Minibinder design against Peptidase M20 domain-containing protein 2

The target is Peptidase M20 domain-containing protein 2 from Ixodidae.

Target sequence: MVNYQLAEDAIDARAQSLQQLGRFLWENPELGFEEVKAHDYLAHYLESQGFHVSRHYILPTAFRAEWGGPGPVVALLCEYDALPNMGHACGHNLIAEASVAAAVGVKAALDALGPTKHGKVVVLGTPAEETGSGKQPMIEAGALRDVDAALMAHTGSRNGLRFRSIAVSKL

Starting binder: MKSKEEIEQTEEFFELIAIAFRYAPPLFLKEDRDDDEDFDLDEFEDEIFEIMEEALEEFIEENFQ

Backbone model:
Amino acid sequence: MVNYQLAEDAIDARAQSLQQLGRFLWENPELGFEEVKAHDYLAHYLESQGFHVSRHYILPTAFRAEWGGPGPVVALLCEYDALPNMGHACGHNLIAEASVAAAVGVKAALDALGPTKHGKVVVLGTPAEETGSGKQPMIEAGALRDVDAALMAHTGSRNGLRFRSIAVSKL
Amino acid sequence: MKSKEEIEQTEEFFELIAIAFRYAPPLFLKEDRDDDEDFDLDEFEDEIFEIMEEALEEFIEENFQ
């Protein structure tokens, strides 16, 4: 039986490091396909939390982190590009931070269960928003072939960092 | 066909994802960000659970027929 409190406790215990991650992305905005610092920081952080991480996954600034066992595969999409002259006004740093935090919480709850068929959580780092879209080449290369559901967020505001909605892409 | 136990584990996993993903953004908004006047936490929570319920139903239908 899953202990959902363990997931929340794990996120709380890492609040400072997660806030530092979000601040790092905010302070180091990078254009699409040039997200070297974000890629390296996110991959390192997820490795430090025990995830199995593939760096430069299909694209030079993409990554895939995973944890879990047999069962459904759910991906949390992590976006970290910025807009020219606007930094992270689209909120991609918050999207990345939320996906990483959720994954860490899920891992903690899974670890407490031991071997199970509950499933596998994936964090998929996708560079570039739709004008250069990193997701399309990754999808064509099969990055989501084993994924049963994908969760990603949309920024909803043109006037600032606002988090209006979340969308799930099912392939 | 998967067993009843496998179905329950699948349901628990989708719920775990939803709970973790709902929990994270409010934490960051509370501590370091002043952009929450237009962010509706209840709407955010409803959207996550609705989306995950749909994904769960689709997964079960595809895998437990």

All structures and outcomes here are computed predictions, plausible but unconfirmed by measurement.

Trial 1 combines the binder swaps p.Gln9Glu, p.Phe13Ile, p.Phe28Arg and p.Asp35Thr. Gln9 touches target His118, Phe13 sits among target Pro72, Val74, Leu110 and His118 to Val121, and Phe28 meets target Leu18, Gln19, Glu97 and Ala101. Asp35 has no stable partner. The result is a poorer predicted binder. In a shifted pose, Ile13 reaches only part of the pocket, and Arg28 trades its packing for a salt bridge to target Asp12. Losing the two aromatic rings probably outweighs the new contacts.

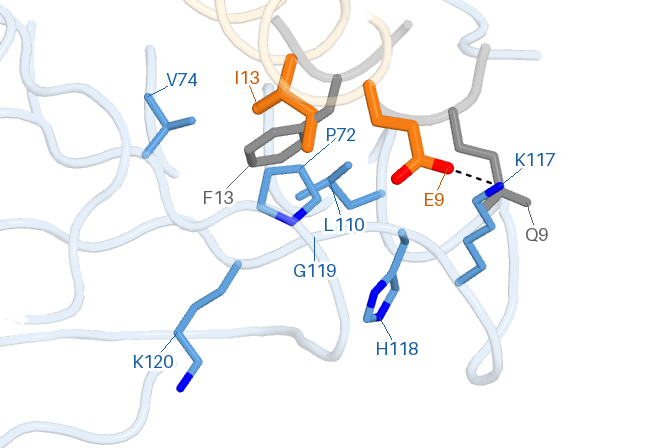
Swaps p.Phe13Ile and p.Gln9Glu near target Pro72, Val74 and His118, with old side chains gray, new ones orange and target residues blue. Here and below, any dashes link polar atoms that lie close in one sampled model; a bond that most other predictions lack is treated as absent in the text.

Trial 2 makes p.Phe21Gln, p.Glu47Gln, p.Ile51Val and p.Glu58Lys in the starting binder. Phe21 lies against target Ala102 and Leu151, and Ile51 against target Ile166 and Ala167, while the glutamates make little or no contact. This design is predicted to bind much more weakly. The binder moves, Gln21 only grazes the target and Val51 loses contact. Reduced hydrophobic packing may be responsible, though no single swap can be blamed.

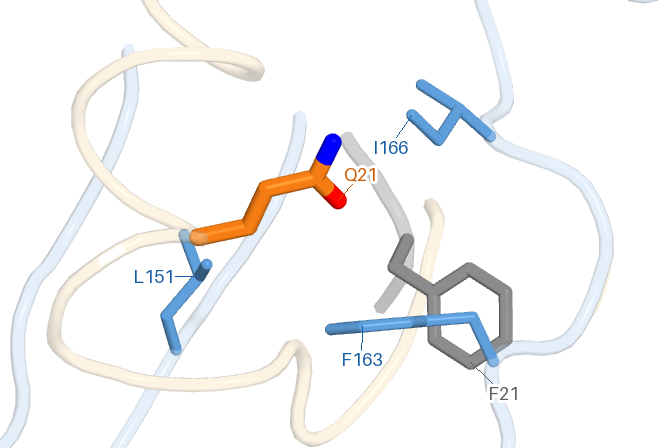
Swap p.Phe21Gln near target Leu151, Phe163 and Ile166, with the old binder overlaid on the new pose.

Trial 3 changes the binder's loop with p.Glu31Ala and p.Asp32Leu. Glu31 hydrogen-bonds to target Gln19, and Asp32 has no lasting contact. Predicted binding is about the same, so the starting design remains the running best. The hydrogen bond disappears and Leu32 meets target Leu161, suggesting that these contacts are minor or cancel out.

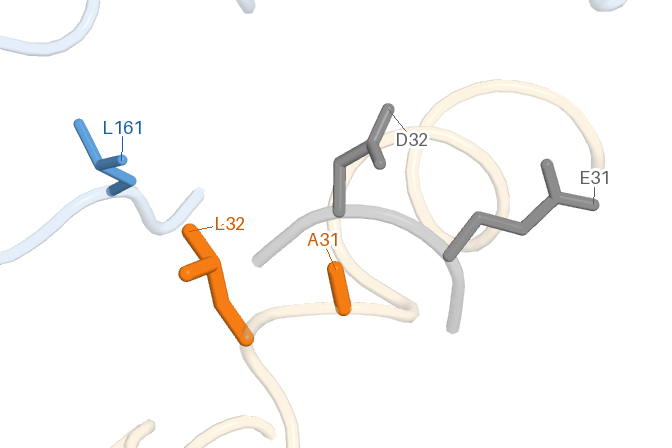
Swaps p.Asp32Leu and p.Glu31Ala near target Leu161, with the old binder overlaid on the new pose.

Trial 4 introduces p.Glu12Trp, p.Ile19Tyr, p.Arg22Asp and p.Met52Trp. Glu12 hydrogen-bonds to target His118, Ile19 touches target Tyr4 and Glu8, Arg22 forms a salt bridge with that glutamate, and Met52 touches target Leu151. The variant is a much poorer predicted binder. Trp12 reaches target Leu110 and Leu113, but the pose shifts, the salt bridge breaks and binder Leu16 leaves target Leu110. The bulky rings may displace the helix, and target Glu8 may repel Asp22.

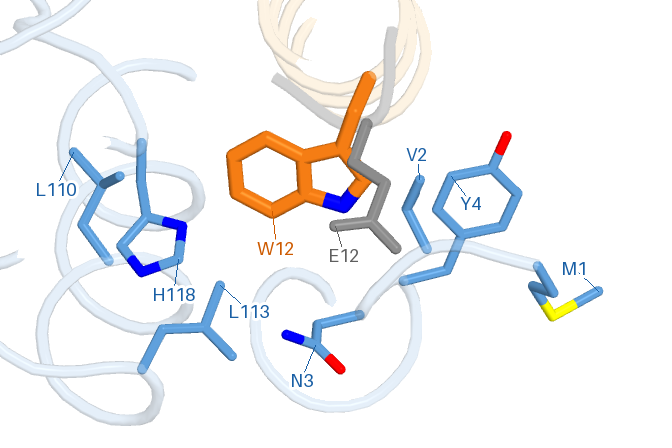
Swap p.Glu12Trp near target Val2, Leu110, Leu113 and His118.

Trial 5 pairs p.Phe14Leu with p.Leu27Ile. Phe14 rests on target Pro72 and Val74, while Leu27 brushes target Ile11, Asp12 and Gln19. The design is predicted to bind more weakly. Ile27 remains peripheral, and Leu14 keeps only a faint contact with target Val74, so the missing ring is the likelier cause.

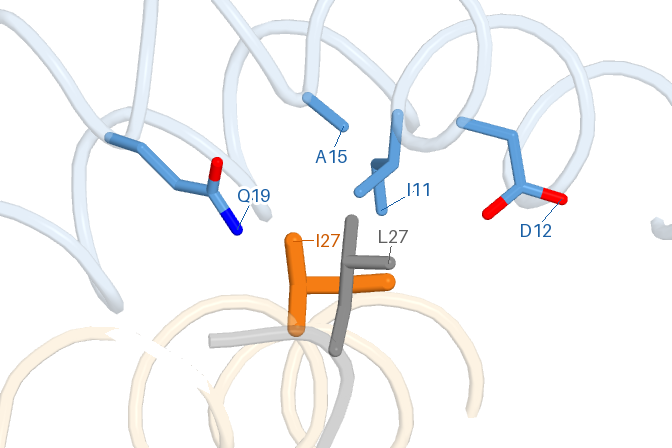
Swap p.Leu27Ile near target Ile11, Asp12, Ala15 and Gln19.

Trial 6 makes p.Leu27Lys and p.Phe59Tyr. Leu27 lies loosely near target Asp12, and Phe59 contacts target Pro72 and Asp148. This is a better predicted binder, and both swaps carry forward in the new running best. Tyr59 keeps the same partners, and Lys27 only skims target Asp12. The contacts do not explain the gain well, although a positive charge and a hydroxyl may suit these acidic neighbors.

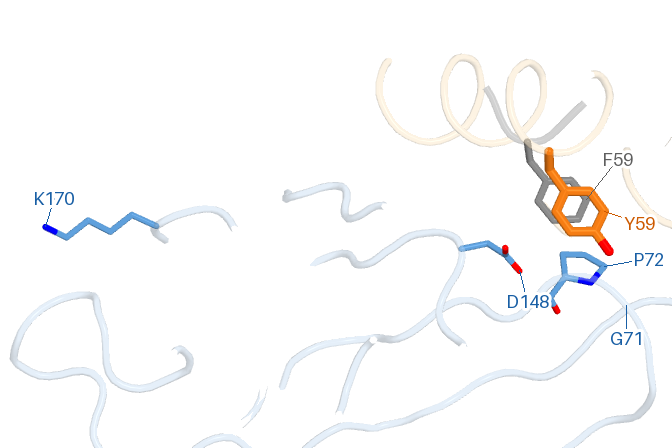
Swap p.Phe59Tyr near target Gly71, Pro72, Asp148 and Lys170.

Trial 7 tests p.Tyr23His and p.Ile51Glu. Tyr23 lies against target Glu8, Ile11 and Asp12 and hydrogen-bonds to the aspartate, while Ile51 now only grazes target Leu151. Predicted binding is essentially unchanged, and neither swap is kept. His23 preserves the tyrosine's contacts and adds a hydrogen bond to the backbone of target Glu8, and Glu51 bonds to target Ser165. However, the pose shifts and binder Ile17 leaves target Val106 and Val121, perhaps offsetting those gains.

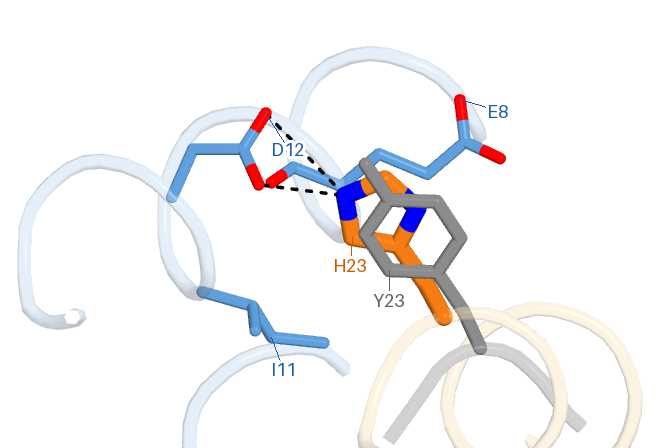
Swap p.Tyr23His beside target Glu8, Ile11 and Asp12.

Trial 8 combines p.Phe14Val, p.Glu15Gln, p.Tyr23Arg and p.Phe44Tyr. Phe14 covers target Pro72 and Val74, Glu15 touches target Tyr4, Tyr23 bonds to target Asp12, and Phe44 has no stable partner. The combination is predicted to bind much more weakly. Arg23 forms salt bridges with target Glu8 and Asp12, and Tyr44 meets target Ala153, but Val14 loses contact altogether. The charge pairs apparently cannot make up for the uncovered hydrophobic patch.

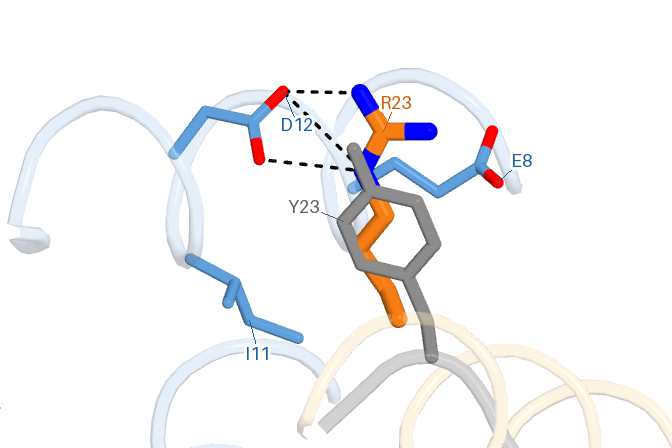
Swap p.Tyr23Arg beside target Glu8, Ile11 and Asp12.

Trial 9 introduces p.Phe13Met and p.Tyr59Gly. Phe13 fills its pocket beside target Pro72, and Tyr59 leans on that proline and target Asp148. A poorer predicted binder results. Met13 misses target Val74, Gly119 and Val121, and Gly59 makes no lasting contact. Lost packing at either site could explain this, and glycine may also loosen the binder's second helix.

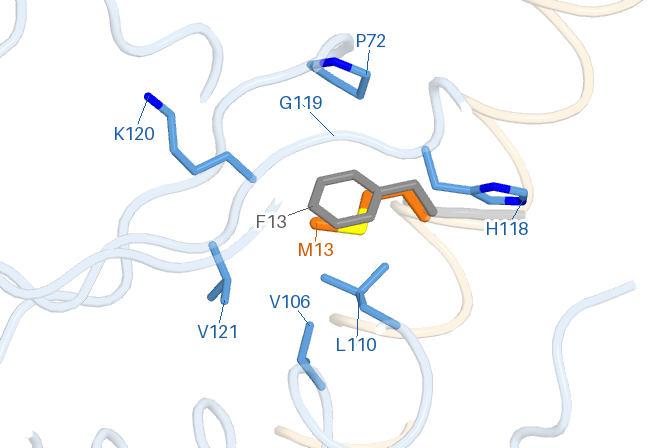
Swap p.Phe13Met near target Pro72, Leu110, His118 and Lys120.

Trial 10 makes p.Phe13Tyr, p.Phe14Leu, p.Arg22Glu and p.Asp38Glu. Both phenylalanines contact target Pro72 and Val74, Arg22 now only brushes target Glu8, and Asp38 has no regular partner. The design is predicted to bind more weakly. Tyr13 keeps most of the pocket contacts and hydrogen-bonds to the target backbone at Lys120 and Val121, but Leu14 again scarcely reaches the target. The smaller side chain at 14 is a plausible cause, as is placing Glu22 near an acidic surface.

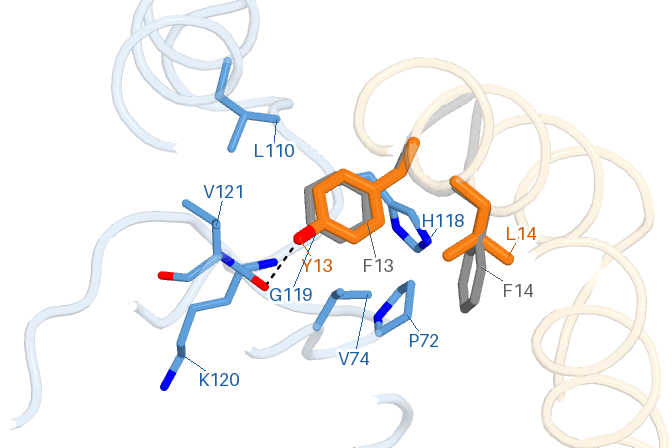
Swaps p.Phe13Tyr and p.Phe14Leu near target Pro72, Val74, Lys120 and Val121.

Trial 11 pairs p.Phe14Met, at the contact with target Pro72 and Val74, with p.Tyr23Phe, at the contact with target Glu8, Ile11 and Asp12. It yields a poorer predicted binder. Met14 retains both partners, whereas Phe23 touches only target Glu8. Position 23 probably needs a hydrogen-bond donor, though the flexible methionine may also contribute.

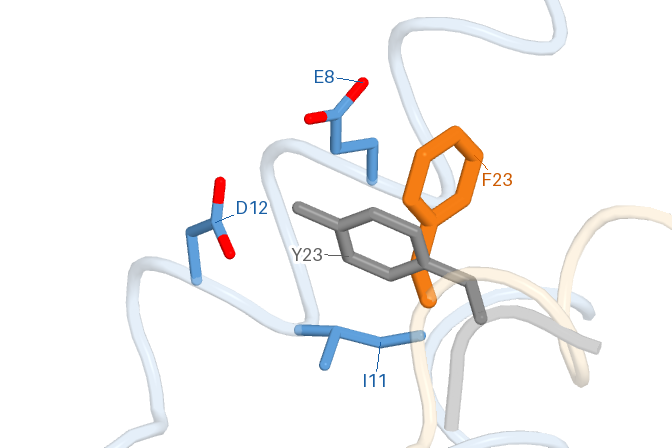
Swap p.Tyr23Phe beside target Glu8, Ile11 and Asp12.

Trial 12 tests p.Phe21Ala and p.Glu61Lys. Phe21 nestles among target Leu76, Ala102 and Leu151 to Ala153, while Glu61 makes no stable contact. Predicted binding stays about level, and the running best stands. The binder settles differently, with Ala21 and Ile48 on target Phe163, and Pro25 and Phe44 on target Leu161. This alternative packing may compensate for the missing ring.

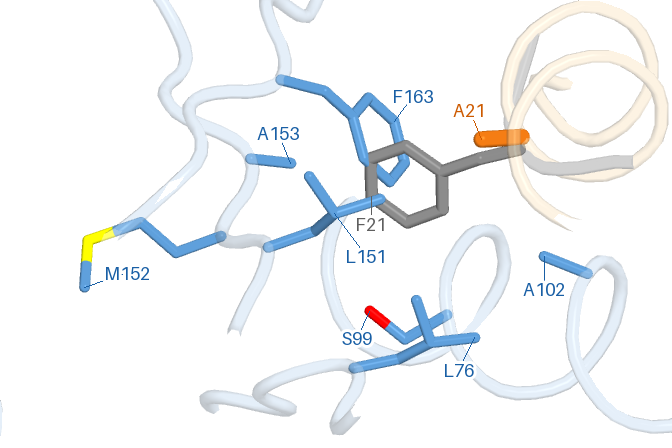
Swap p.Phe21Ala near target Leu76, Ala102, Leu151 and Phe163.

Trial 13 introduces p.Glu12Leu and p.Phe14Trp. Glu12 touches target Val2 and bonds to target His118, and Phe14 sits on target Pro72 and Val74. The variant is predicted to bind more weakly. Leu12 cannot make the hydrogen bond, while Trp14 keeps its partners and adds target Ala149. Either the lost bond or an awkward fit of the larger ring could be responsible.

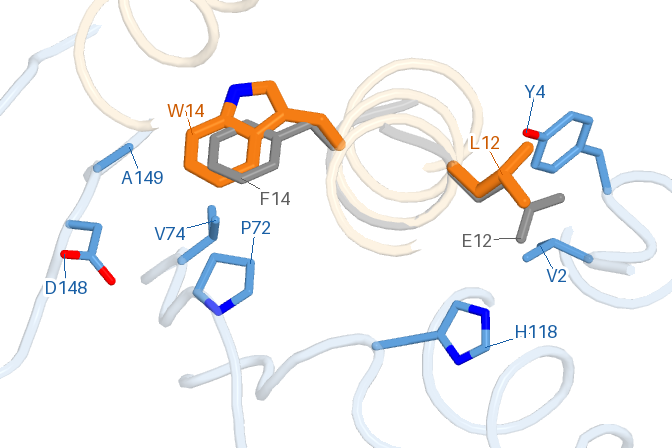
Swaps p.Glu12Leu and p.Phe14Trp near target Val2, Pro72, Val74, His118 and Ala149.

Trial 14 combines p.Phe13Met, p.Ala24Leu, p.Glu58Asp and p.Tyr59Pro. Phe13 occupies its pocket, Ala24 lies against target Ala98, Ala101 and Ala102, and Tyr59 meets target Pro72 and Asp148. Glu58 has no lasting partner. This is a much poorer predicted binder. It cannot be placed reliably on the target, so its contacts are unknown. On chemical grounds, proline may disrupt the second helix and leucine may crowd the target's alanines.

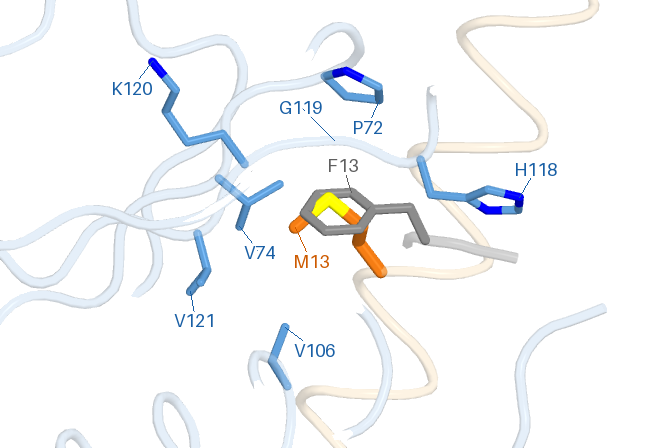
Swap p.Phe13Met with target Pro72, Val74 and His118 to Val121.

Trial 15 makes p.Tyr23His, p.Pro25Val, p.Ile51Glu and p.Glu58Ala. Tyr23 bonds to target Asp12, Pro25 and Ile51 lightly touch target Ala98 and Leu151 respectively, and Glu58 is unpartnered. The design is predicted to bind about as tightly as the running best and is not kept. His23 and Glu51 repeat their bonds from trial 7, and Val25 meets target Leu161 and Phe163. Binder Ile17 again loses packing in a shifted pose, suggesting the same trade.

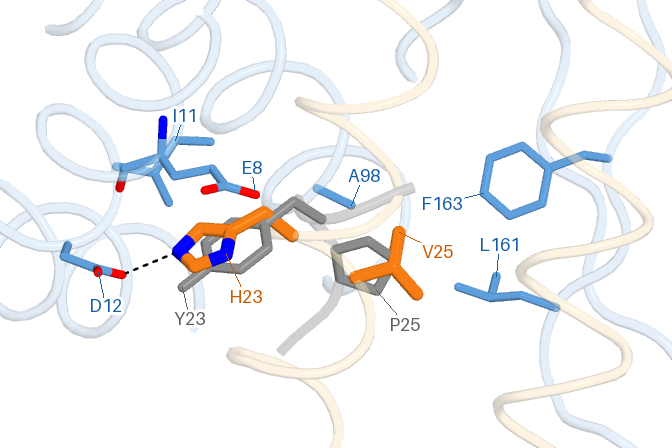
Swaps p.Tyr23His and p.Pro25Val near target Glu8, Asp12, Leu161 and Phe163.

Trial 16 introduces p.Glu6Leu, p.Tyr23His, p.Leu29Ile and p.Leu41Trp. Glu6 and Leu41 have no stable contacts, Tyr23 bonds to target Asp12, and Leu29 grazes target Leu94. The design is predicted to bind more tightly and becomes the running best. In a shifted pose, His23 bonds to target Asp12 and the backbone of target Glu8, and Trp41 reaches target Ala98. Leu6 brushes target His118, whose hydrogen bond passes from binder Glu12 to Thr10, and Ile29 has no steady partner. His23 and Trp41 plausibly help, but neither is tested alone.

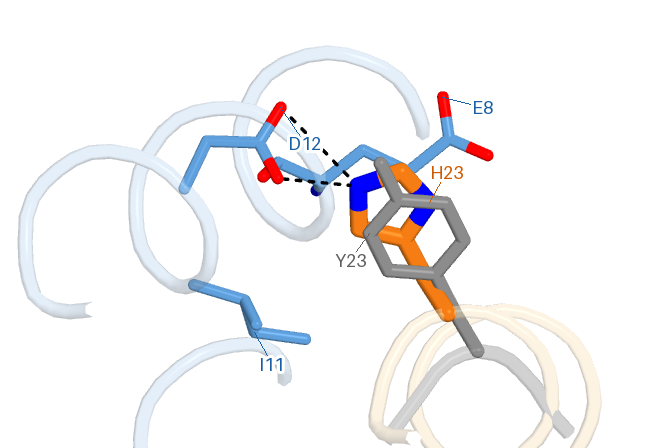
Swap p.Tyr23His with target Glu8, Ile11 and Asp12.

The best design overall comes from trial 16. It is a better predicted binder than the start, has a confidently modelled interface, and carries p.Glu6Leu, p.Tyr23His, p.Leu27Lys, p.Leu29Ile, p.Leu41Trp and p.Phe59Tyr.

Final binder: MKSKELIEQTEEFFELIAIAFRHAPPKFIKEDRDDDEDFDWDEFEDEIFEIMEEALEEYIEENFQ

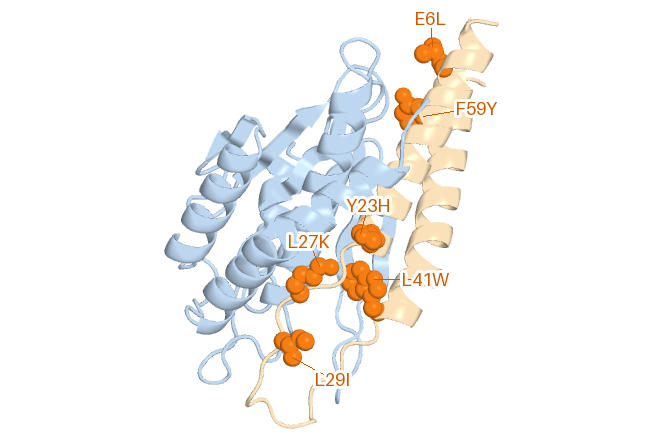
The final complex, with the target pale blue, the binder pale orange and side chains that differ from the start as orange spheres.

The predictions favor a hydrophobic face on the binder's first helix, with Phe13 and Phe14 over target Pro72 and Val74, Leu16 and Ile17 against target Val106, and Phe21 near target Leu151. Every design replacing Phe13 or Phe14 fares worse, though always alongside other swaps, whereas position 21 tolerates alanine when the binder repacks. Position 23 appears to suit a ring that donates a hydrogen bond to target Asp12, either histidine or tyrosine. The favored design also has a small Ala24 against the target's alanines, Lys27 and Phe28 in the loop, and aromatic side chains at 41 and 59. With the same caution about combined swaps, the predictions argue against acidic residues at 22, hydrophobic replacements for Glu12, glycine or proline at 59, and polar contacts gained at the cost of the first helix's packing.